# A nanobody against a Paracoccaceae RNA-binding protein

The surface that this nanobody covers on its target, an RNA-binding protein from Paracoccaceae (possibly a single domain of it), includes a basic patch, partly hydrophobic strands, a short helix and an acidic tail.

Target sequence: MAETPEPQALRLDKWLFHIRAFKTRGLAAARIEGGGVRVNGQPVRKPGRSIRPGDQITLSAKGQLRALRVIGLGVRRGPASEAQALYEDLDEG

Starting nanobody: QLQLVESGGGLVQAGGSMRLSCAASRNIGGSEVGWHRQAPGKQRELVAKIHLWDPDYADSVKGRFTISRDNTKNTVYLQMNSLKVEDTAVYYCAAFSSRYSATYWGQGTQVTVSS

Structure prediction before any mutation:
Amino acid sequence: MAETPEPQALRLDKWLFHIRAFKTRGLAAARIEGGGVRVNGQPVRKPGRSIRPGDQITLSAKGQLRALRVIGLGVRRGPASEAQALYEDLDEG
Amino acid sequence: QLQLVESGGGLVQAGGSMRLSCAASRNIGGSEVGWHRQAPGKQRELVAKIHLWDPDYADSVKGRFTISRDNTKNTVYLQMNSLKVEDTAVYYCAAFSSRYSATYWGQGTQVTVSS
Repeated sequence: MAETPEPQALRLDKWLFHIRAFKTRGLAAARIEGGGVRVNGQPVRKPGRSIRPGDQITLSAKGQLRALRVIGLGVRRGPASEAQALYEDLDEG
Repeated sequence: QLQLVESGGGLVQAGGSMRLSCAASRNIGGSEVGWHRQAPGKQRELVAKIHLWDPDYADSVKGRFTISRDNTKNTVYLQMNSLKVEDTAVYYCAAFSSRYSATYWGQGTQVTVSS
């Protein structure tokens, strides 16, 4: 039986909410629309931009810059331990 | 091995302000960092925590304390305003590293609020 390697995707605003980068999806959407997010190096202003595991997200918020790799998309905004499993922090030493 | 070093504690008058620092020995990214405190004869309690830019506070400190993170210095801060005598405690920094599935604690810094 052949495997079906279809990648899953999620809206950028929802993923940022799932990883607890923002308290609400609306705040995530506002940050994206305001120009604070890059996907794979490209500026993105559409909150509905699809992202997938392996994508690199550059997030500028609160005067700080953070580079993340998407590991998982998540099914909900869970506790911090669950959120931390959805990304790899590329700046963590 | 992650090491956390708290600083900034000391003696302060009630109504005053103080800022605690928790310096990490390496970049901990957006990992959850919490401030806990333990007064003499009492259990250690969570005061504030932050994951990425998402803070959360104990009810007893809401509106008076602010937790923040400076990734360029690998440091998490606790700004404490409107201090009360009951805030007197040893304050500990704790960080959870998902890379090592472990919680790391600092040695603590004493905060004493005099009336």

All structures and outcomes here are computed, and none has been tested experimentally. Residues are numbered sequentially along each chain, without an antibody numbering scheme. Substitutions are always in the binder, and target residues are marked as such. Each design is built from and compared with the working design, the best so far, which is initially the starting nanobody.

## The target's helix and tail

Design 1. S31 in CDR1 grazes target Q84 and E92, and S98 in CDR3 grazes target Q84. What happens when S31L and S98Y enlarge both?

Prediction: The design ranks worse, and the binder cannot be placed reliably. Two bulkier side chains may crowd this region, but their effects cannot be separated here.

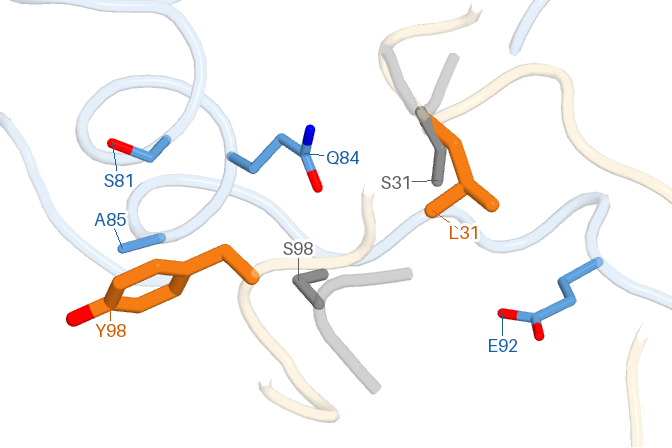
S31L and S98Y near target S81, Q84, A85 and E92, with old side chains in gray, new ones in orange and target residues in blue. Only one of the repeated predictions is pictured each time, with dashes for its possible hydrogen bonds; the discussion ignores those that don't recur across predictions.

Design 2. What does S98Y do alone, replacing the serine that skims target Q84?

Prediction: The ranking is essentially unchanged, so the working design stays. Y98 lies against target Q84 and A85, but the added contact brings no clear benefit.

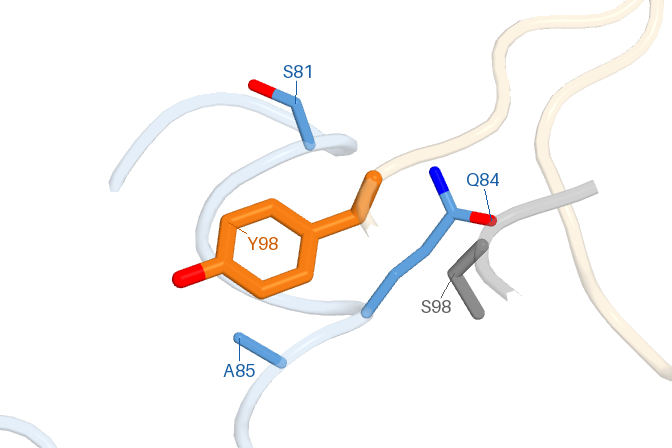
S98Y beside target S81, Q84 and A85.

Design 3. N27 in CDR1 hydrogen-bonds to the target backbone at D91 and G93 and touches target E92, while L52 in CDR2 rests on target A21 and Y87. How do N27H and L52I fare?

Prediction: Predicted affinity falls, and no dependable pose emerges. Histidine may not reproduce the asparagine's hydrogen bonding, or isoleucine's earlier branch may fit poorly.

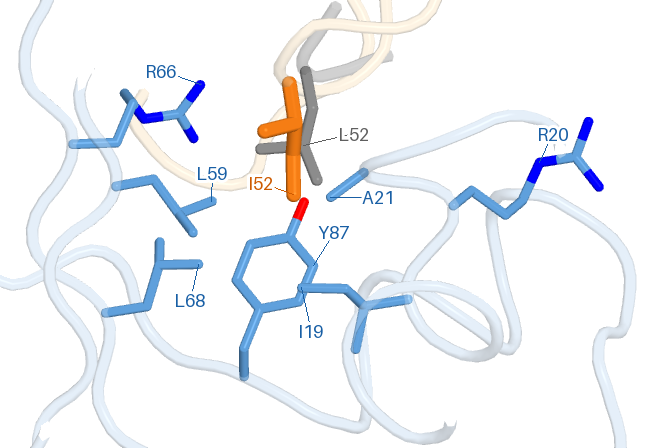
L52I among target I19, A21, L59 and Y87.

Design 4. R26 in CDR1 forms a salt bridge with target E92 and a hydrogen bond to the backbone of target G93. P55 in CDR2 only brushes target K23. What follows from R26N with P55Y?

Prediction: The modelled interface improves, and this becomes the working design. N26 has no lasting contact, but the Y55 backbone hydrogen-bonds to target K23, and the binder's G30 backbone to target Y87. Replacing proline frees a backbone NH and may let CDR2 settle, although neither substitution is tested alone.

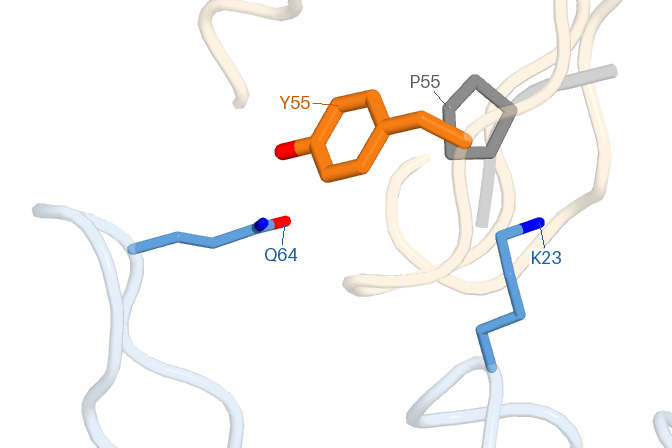
P55Y with target K23 and Q64.

Design 5. In this working design, S98 sits against target Q84. What is the effect of S98Y here?

Prediction: There is a large predicted loss, and the binder's position becomes uncertain. The same substitution is neutral in design 2, so room for the ring probably depends on the other loops.

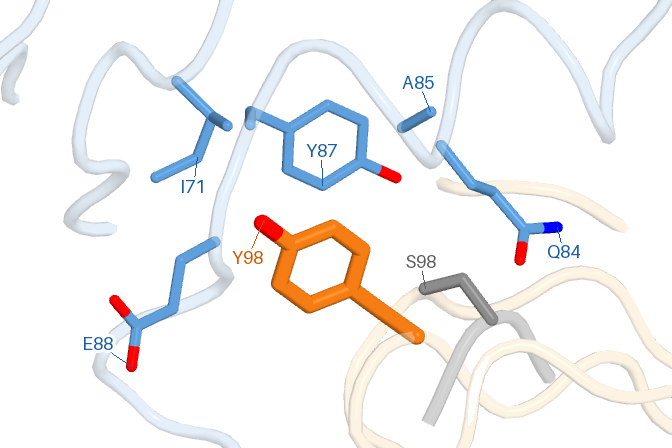
S98Y near target Q84, A85, Y87 and E88.

## CDR2 and its neighbouring loops

Design 6. D54 forms salt bridges with target R20, K23 and R77 and touches target F22. F96 in CDR3 lies on target S81, its backbone hydrogen-bonded to target Q84. What do D54I and F96Y do?

Prediction: The predicted effect is negative. I54 contacts the target from R20 to K23 but makes no salt bridges, and Y96 rests on target Q84. Losing the charge that complements the basic patch is a likely cause, though F96Y may contribute.

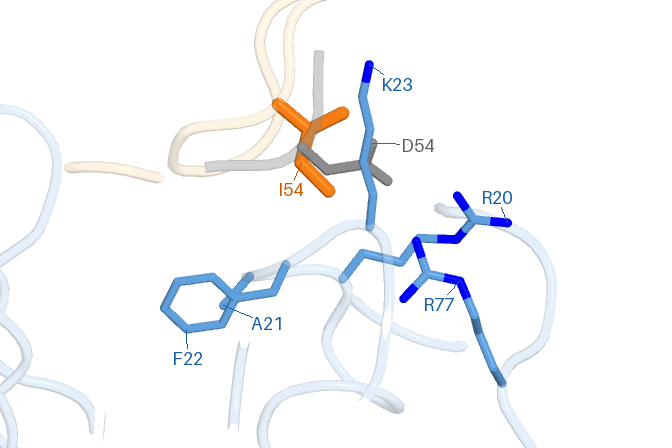
D54I with target R20, F22, K23 and R77.

Design 7. L52 contacts target A21 and Y87, and S98 contacts target Q84. How does the interface respond to L52P and S98R?

Prediction: The modelled interface deteriorates sharply, leaving no trustworthy pose. Proline could distort CDR2, and arginine could be too long for the space beside the helix.

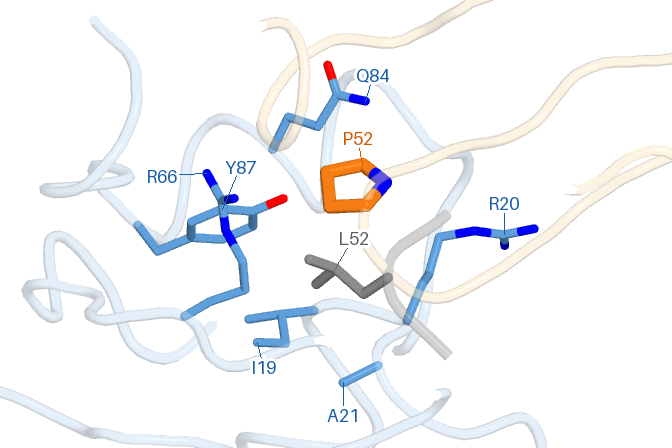
L52P near target A21, R66 and Y87.

Design 8. S31 makes only glancing contact with target Q84. What does S31L do by itself?

Prediction: Predicted affinity rises, and L31 joins the working design. The leucine still hardly reaches target Q84. Elsewhere, binder N27 gains a hydrogen bond to target D89 and binder H51 bonds to the target backbone at I19 and R20, while binder E32 loses its backbone bond to target Q84. The benefit seems indirect, perhaps through loop shape, and design 1 suggests that it depends on the surrounding sequence.

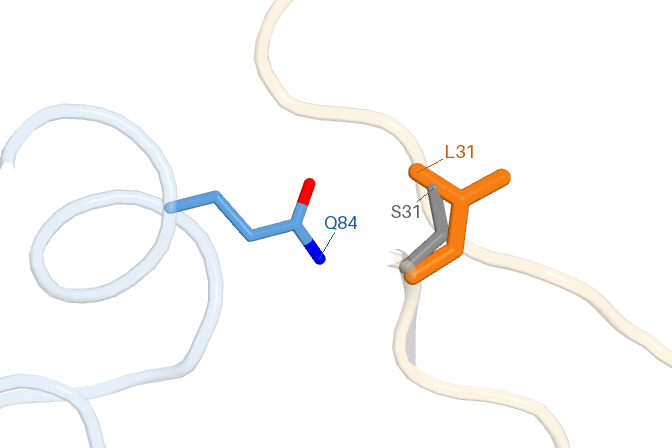
S31L beside target Q84.

Design 9. L52 touches target A21. W53 spreads over target F22, L59, A61, K62, Q64 and R66 and hydrogen-bonds to the target backbone at A21 and A61. Where do L52I and W53Y rank?

Prediction: The pair ranks worse. I52 still touches target A21. Y53 keeps the hydrogen bonds and adds one to the backbone of target Q64, but no longer packs against target K62, Q64 or R66. The smaller ring may cover this surface less well, although L52I could share the blame.

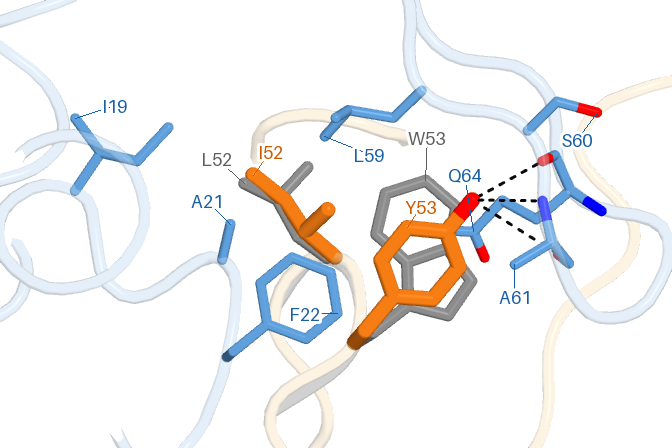
W53Y and L52I with target A21, F22, L59, A61 and Q64.

Design 10. Y55 leans on target K62 and bonds through its backbone to target K23, while L52 meets target A21. What comes of L52R with Y55N?

Prediction: Predicted affinity falls steeply, with no reliable placement of the binder. Arginine would bring positive charge into a partly hydrophobic site near target R20 and R66, and asparagine may give up the tyrosine's packing.

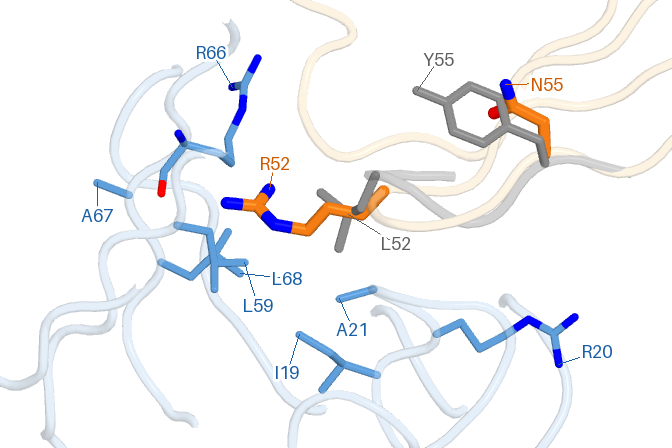
L52R and Y55N overlaid on the working design's pose, near target R20, A21, L59 and R66.

## CDR3 and the helix face

Design 11. S98 now nestles against target S81 and Q84 and is hydrogen-bonded to both. What does S98Y do with L31 present?

Prediction: This is a predicted gain, and Y98 is carried forward. It gives up the bond to target S81, keeps its backbone bond to target Q84 and lies across target S81, Q84 and A85. Only L31 distinguishes this design from design 5, so the leucine may help the loops accommodate the ring. Design 1 has both substitutions yet ranks below the start, which suggests that R26N, P55Y or both also matter.

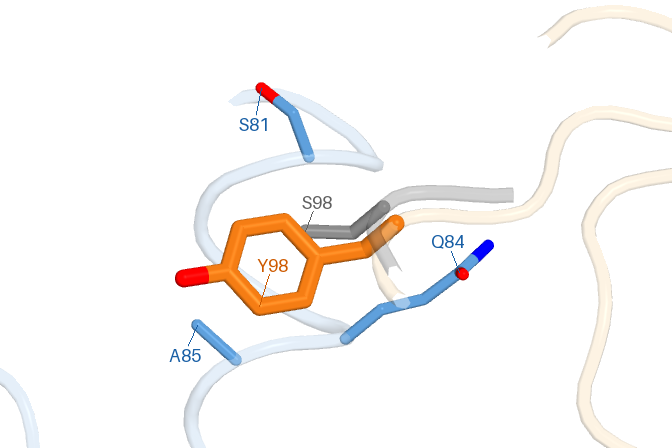
S98Y with target S81, Q84 and A85.

Design 12. F96 covers target A80, S81 and Q84, and L52 touches target A21 and Y87. What is the result of L52V and F96D?

Prediction: The design ranks far worse, and its pose is unresolved. Aspartate puts a charge where a nonpolar ring meets the helix, and valine shortens the reach of position 52. Either could be costly.

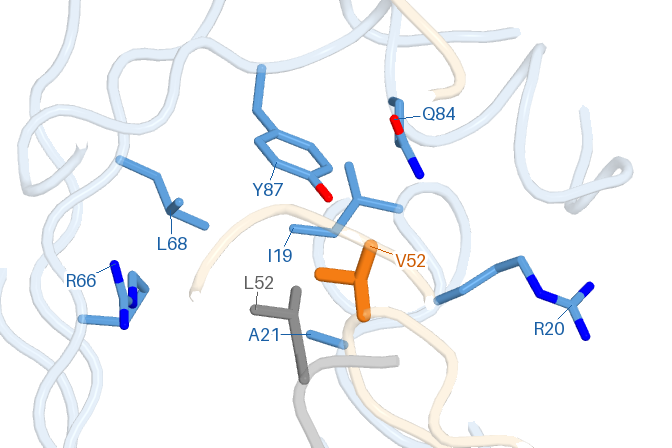
L52V overlaid on the working design's pose, near target A21, R66 and Y87.

Design 13. E32 in CDR1 touches target A80, which F96 also contacts along with target S81 and Q84. How do E32W and F96Y compare?

Prediction: The predicted effect is strongly negative, and no credible pose is found. Enlarging two side chains that meet the same alanine may overcrowd the helix face.

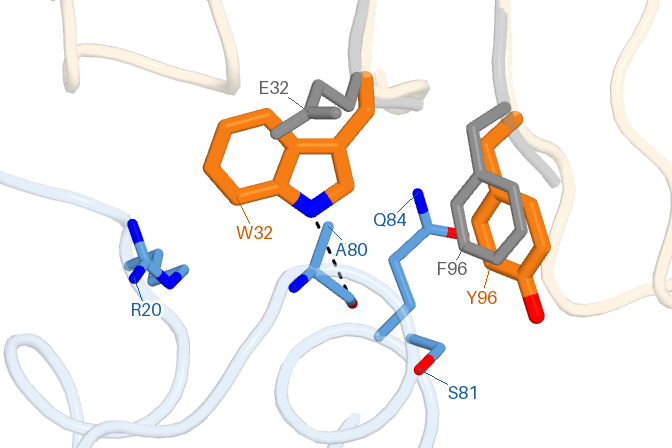
E32W and F96Y near target R20, A80, S81 and Q84.

## The rim and centre of the interface

Design 14. Neither N26 in CDR1 nor Y100 in CDR3 is in stable contact with the target. What do N26R and Y100E change?

Prediction: The design ranks better and becomes the working design. The restored R26 again forms a salt bridge with target E92, while E100 makes no persistent contact. Some contacts disappear, including that of binder Y55 with target K62. Charge pairing with the acidic tail is a plausible reason for the gain, but an indirect effect of E100 cannot be excluded.

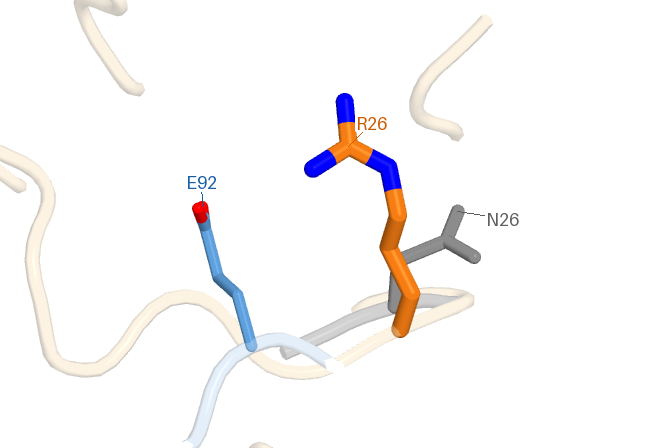
N26R beside target E92.

Design 15. D56 in CDR2 just reaches target K23, and F96 lies over target A80, S81 and Q84. What happens with D56E and F96L?

Prediction: A large predicted loss follows. E56 remains marginal, and L96 keeps the backbone hydrogen bond to target Q84 but loses the packing on the helix. This points to the missing aromatic ring, without isolating it.

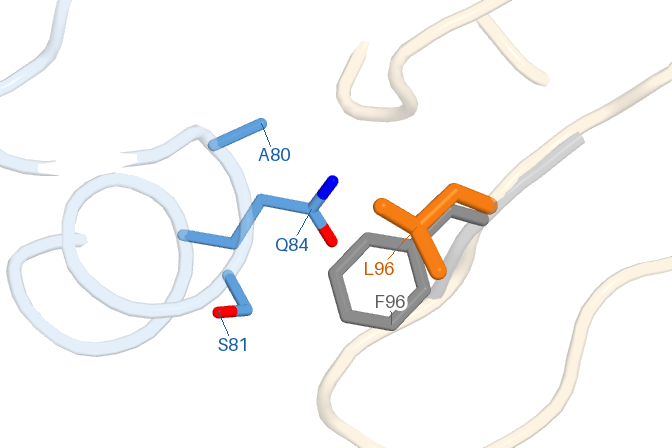
F96L with target A80, S81 and Q84.

Design 16. H51 sits against target R20 and Y87, hydrogen-bonding to that tyrosine and to the target backbone at I19 and R20. What does H51E do?

Prediction: Predicted affinity falls sharply, and the binder has no well-defined position. Despite the nearby arginine, this site probably needs a ring that can donate hydrogen bonds to backbone carbonyls, which a charged glutamate cannot do.

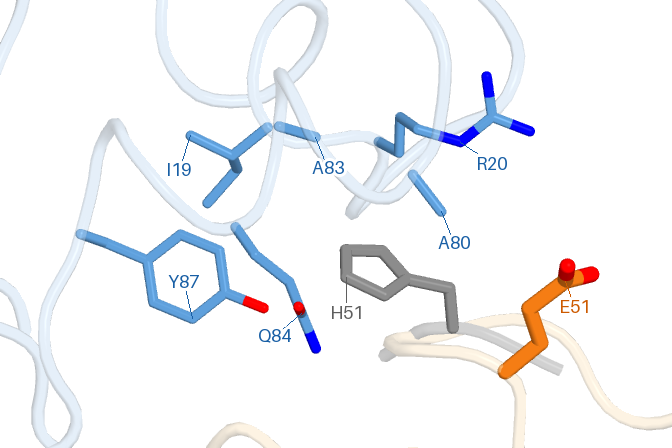
H51E among target I19, R20, Q84 and Y87.

Design 17. W53 covers target F22, L59, A61, K62 and Q64, and Y98 covers target S81, Q84 and A85. How do W53F and Y98P fare?

Prediction: The modelled interface deteriorates greatly. F53 retains much of the packing but lacks the hydrogen bond to the backbone of target A61, and P98 touches only target Q84. Binder D54 also loses its salt bridge to target R20, and binder F96 its packing on target A80 and Q84, suggesting that both loops are disturbed.

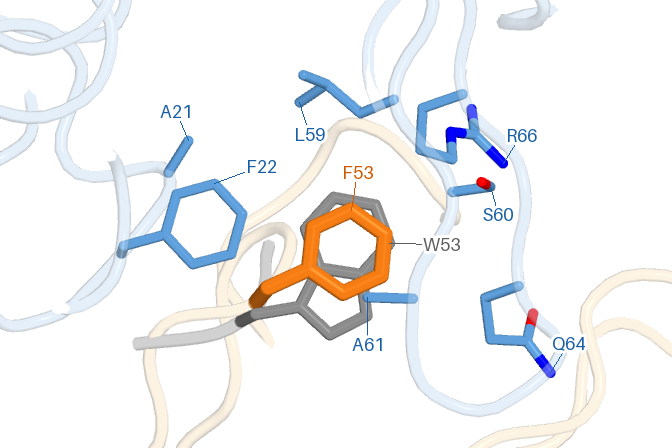
W53F with target F22, L59, A61, Q64 and R66.

Design 18. The G30 backbone hydrogen-bonds to target Y87 and D89, and E32 rests on target A80. What is the effect of G30Q with E32N?

Prediction: The design ranks far worse, with no convincing pose. Glycine may permit a close approach or a backbone shape that glutamine cannot match, though E32N may also matter.

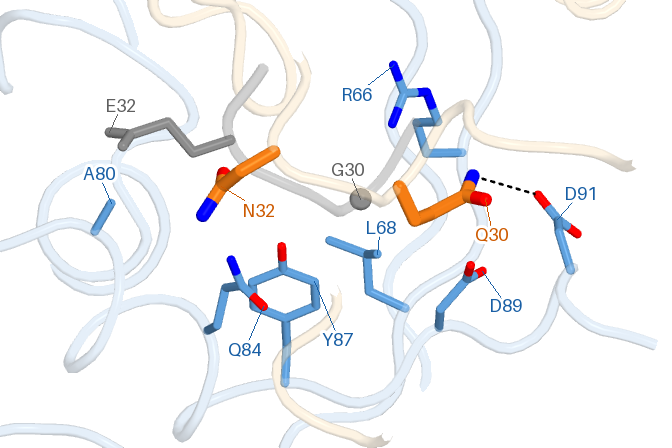
G30Q and E32N near target A80, Q84, Y87 and D89.

## The whole interface

Design 14 is the best overall, with a predicted affinity far above that of the start. It carries S31L, P55Y, S98Y and Y100E, and position 26 is arginine again.

Final sequence: QLQLVESGGGLVQAGGSMRLSCAASRNIGGLEVGWHRQAPGKQRELVAKIHLWDYDYADSVKGRFTISRDNTKNTVYLQMNSLKVEDTAVYYCAAFSYRESATYWGQGTQVTVSS

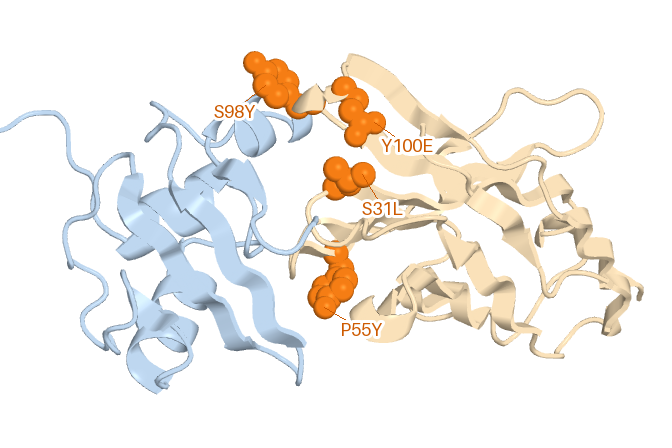
The final complex, with the target in pale blue, the binder in pale orange and the side chains that differ from the start as orange spheres.

The predictions favor a CDR2 that carries much of the interface. It has histidine at 51 for hydrogen bonds to target I19, R20 and Y87, leucine at 52 against target A21, tryptophan at 53 across the surface around target F22, L59 and A61, and an acidic residue at 54 facing target R20, K23 and R77. Tyrosine at 55 presents its backbone to target K23.

On the helix, the predictions favor aromatic CDR3 side chains: phenylalanine at 96 and, in designs that have L31 and Y55, tyrosine at 98. Toward the acidic tail, they favor arginine at 26 opposite target E92, a hydrogen-bonding asparagine at 27 and glycine at 30.

They argue against acidic residues at 51 or 96, smaller side chains at 53 or 96, a hydroxyl on the ring at 96, removing the charge at 54, and replacing G30, E32 or L52. Apart from H51E, these cautions rest on paired substitutions, so each is tentative. Even a favored side chain may need the right neighbours, since S98Y is neutral, a large predicted loss or a predicted gain depending on the rest of the binder.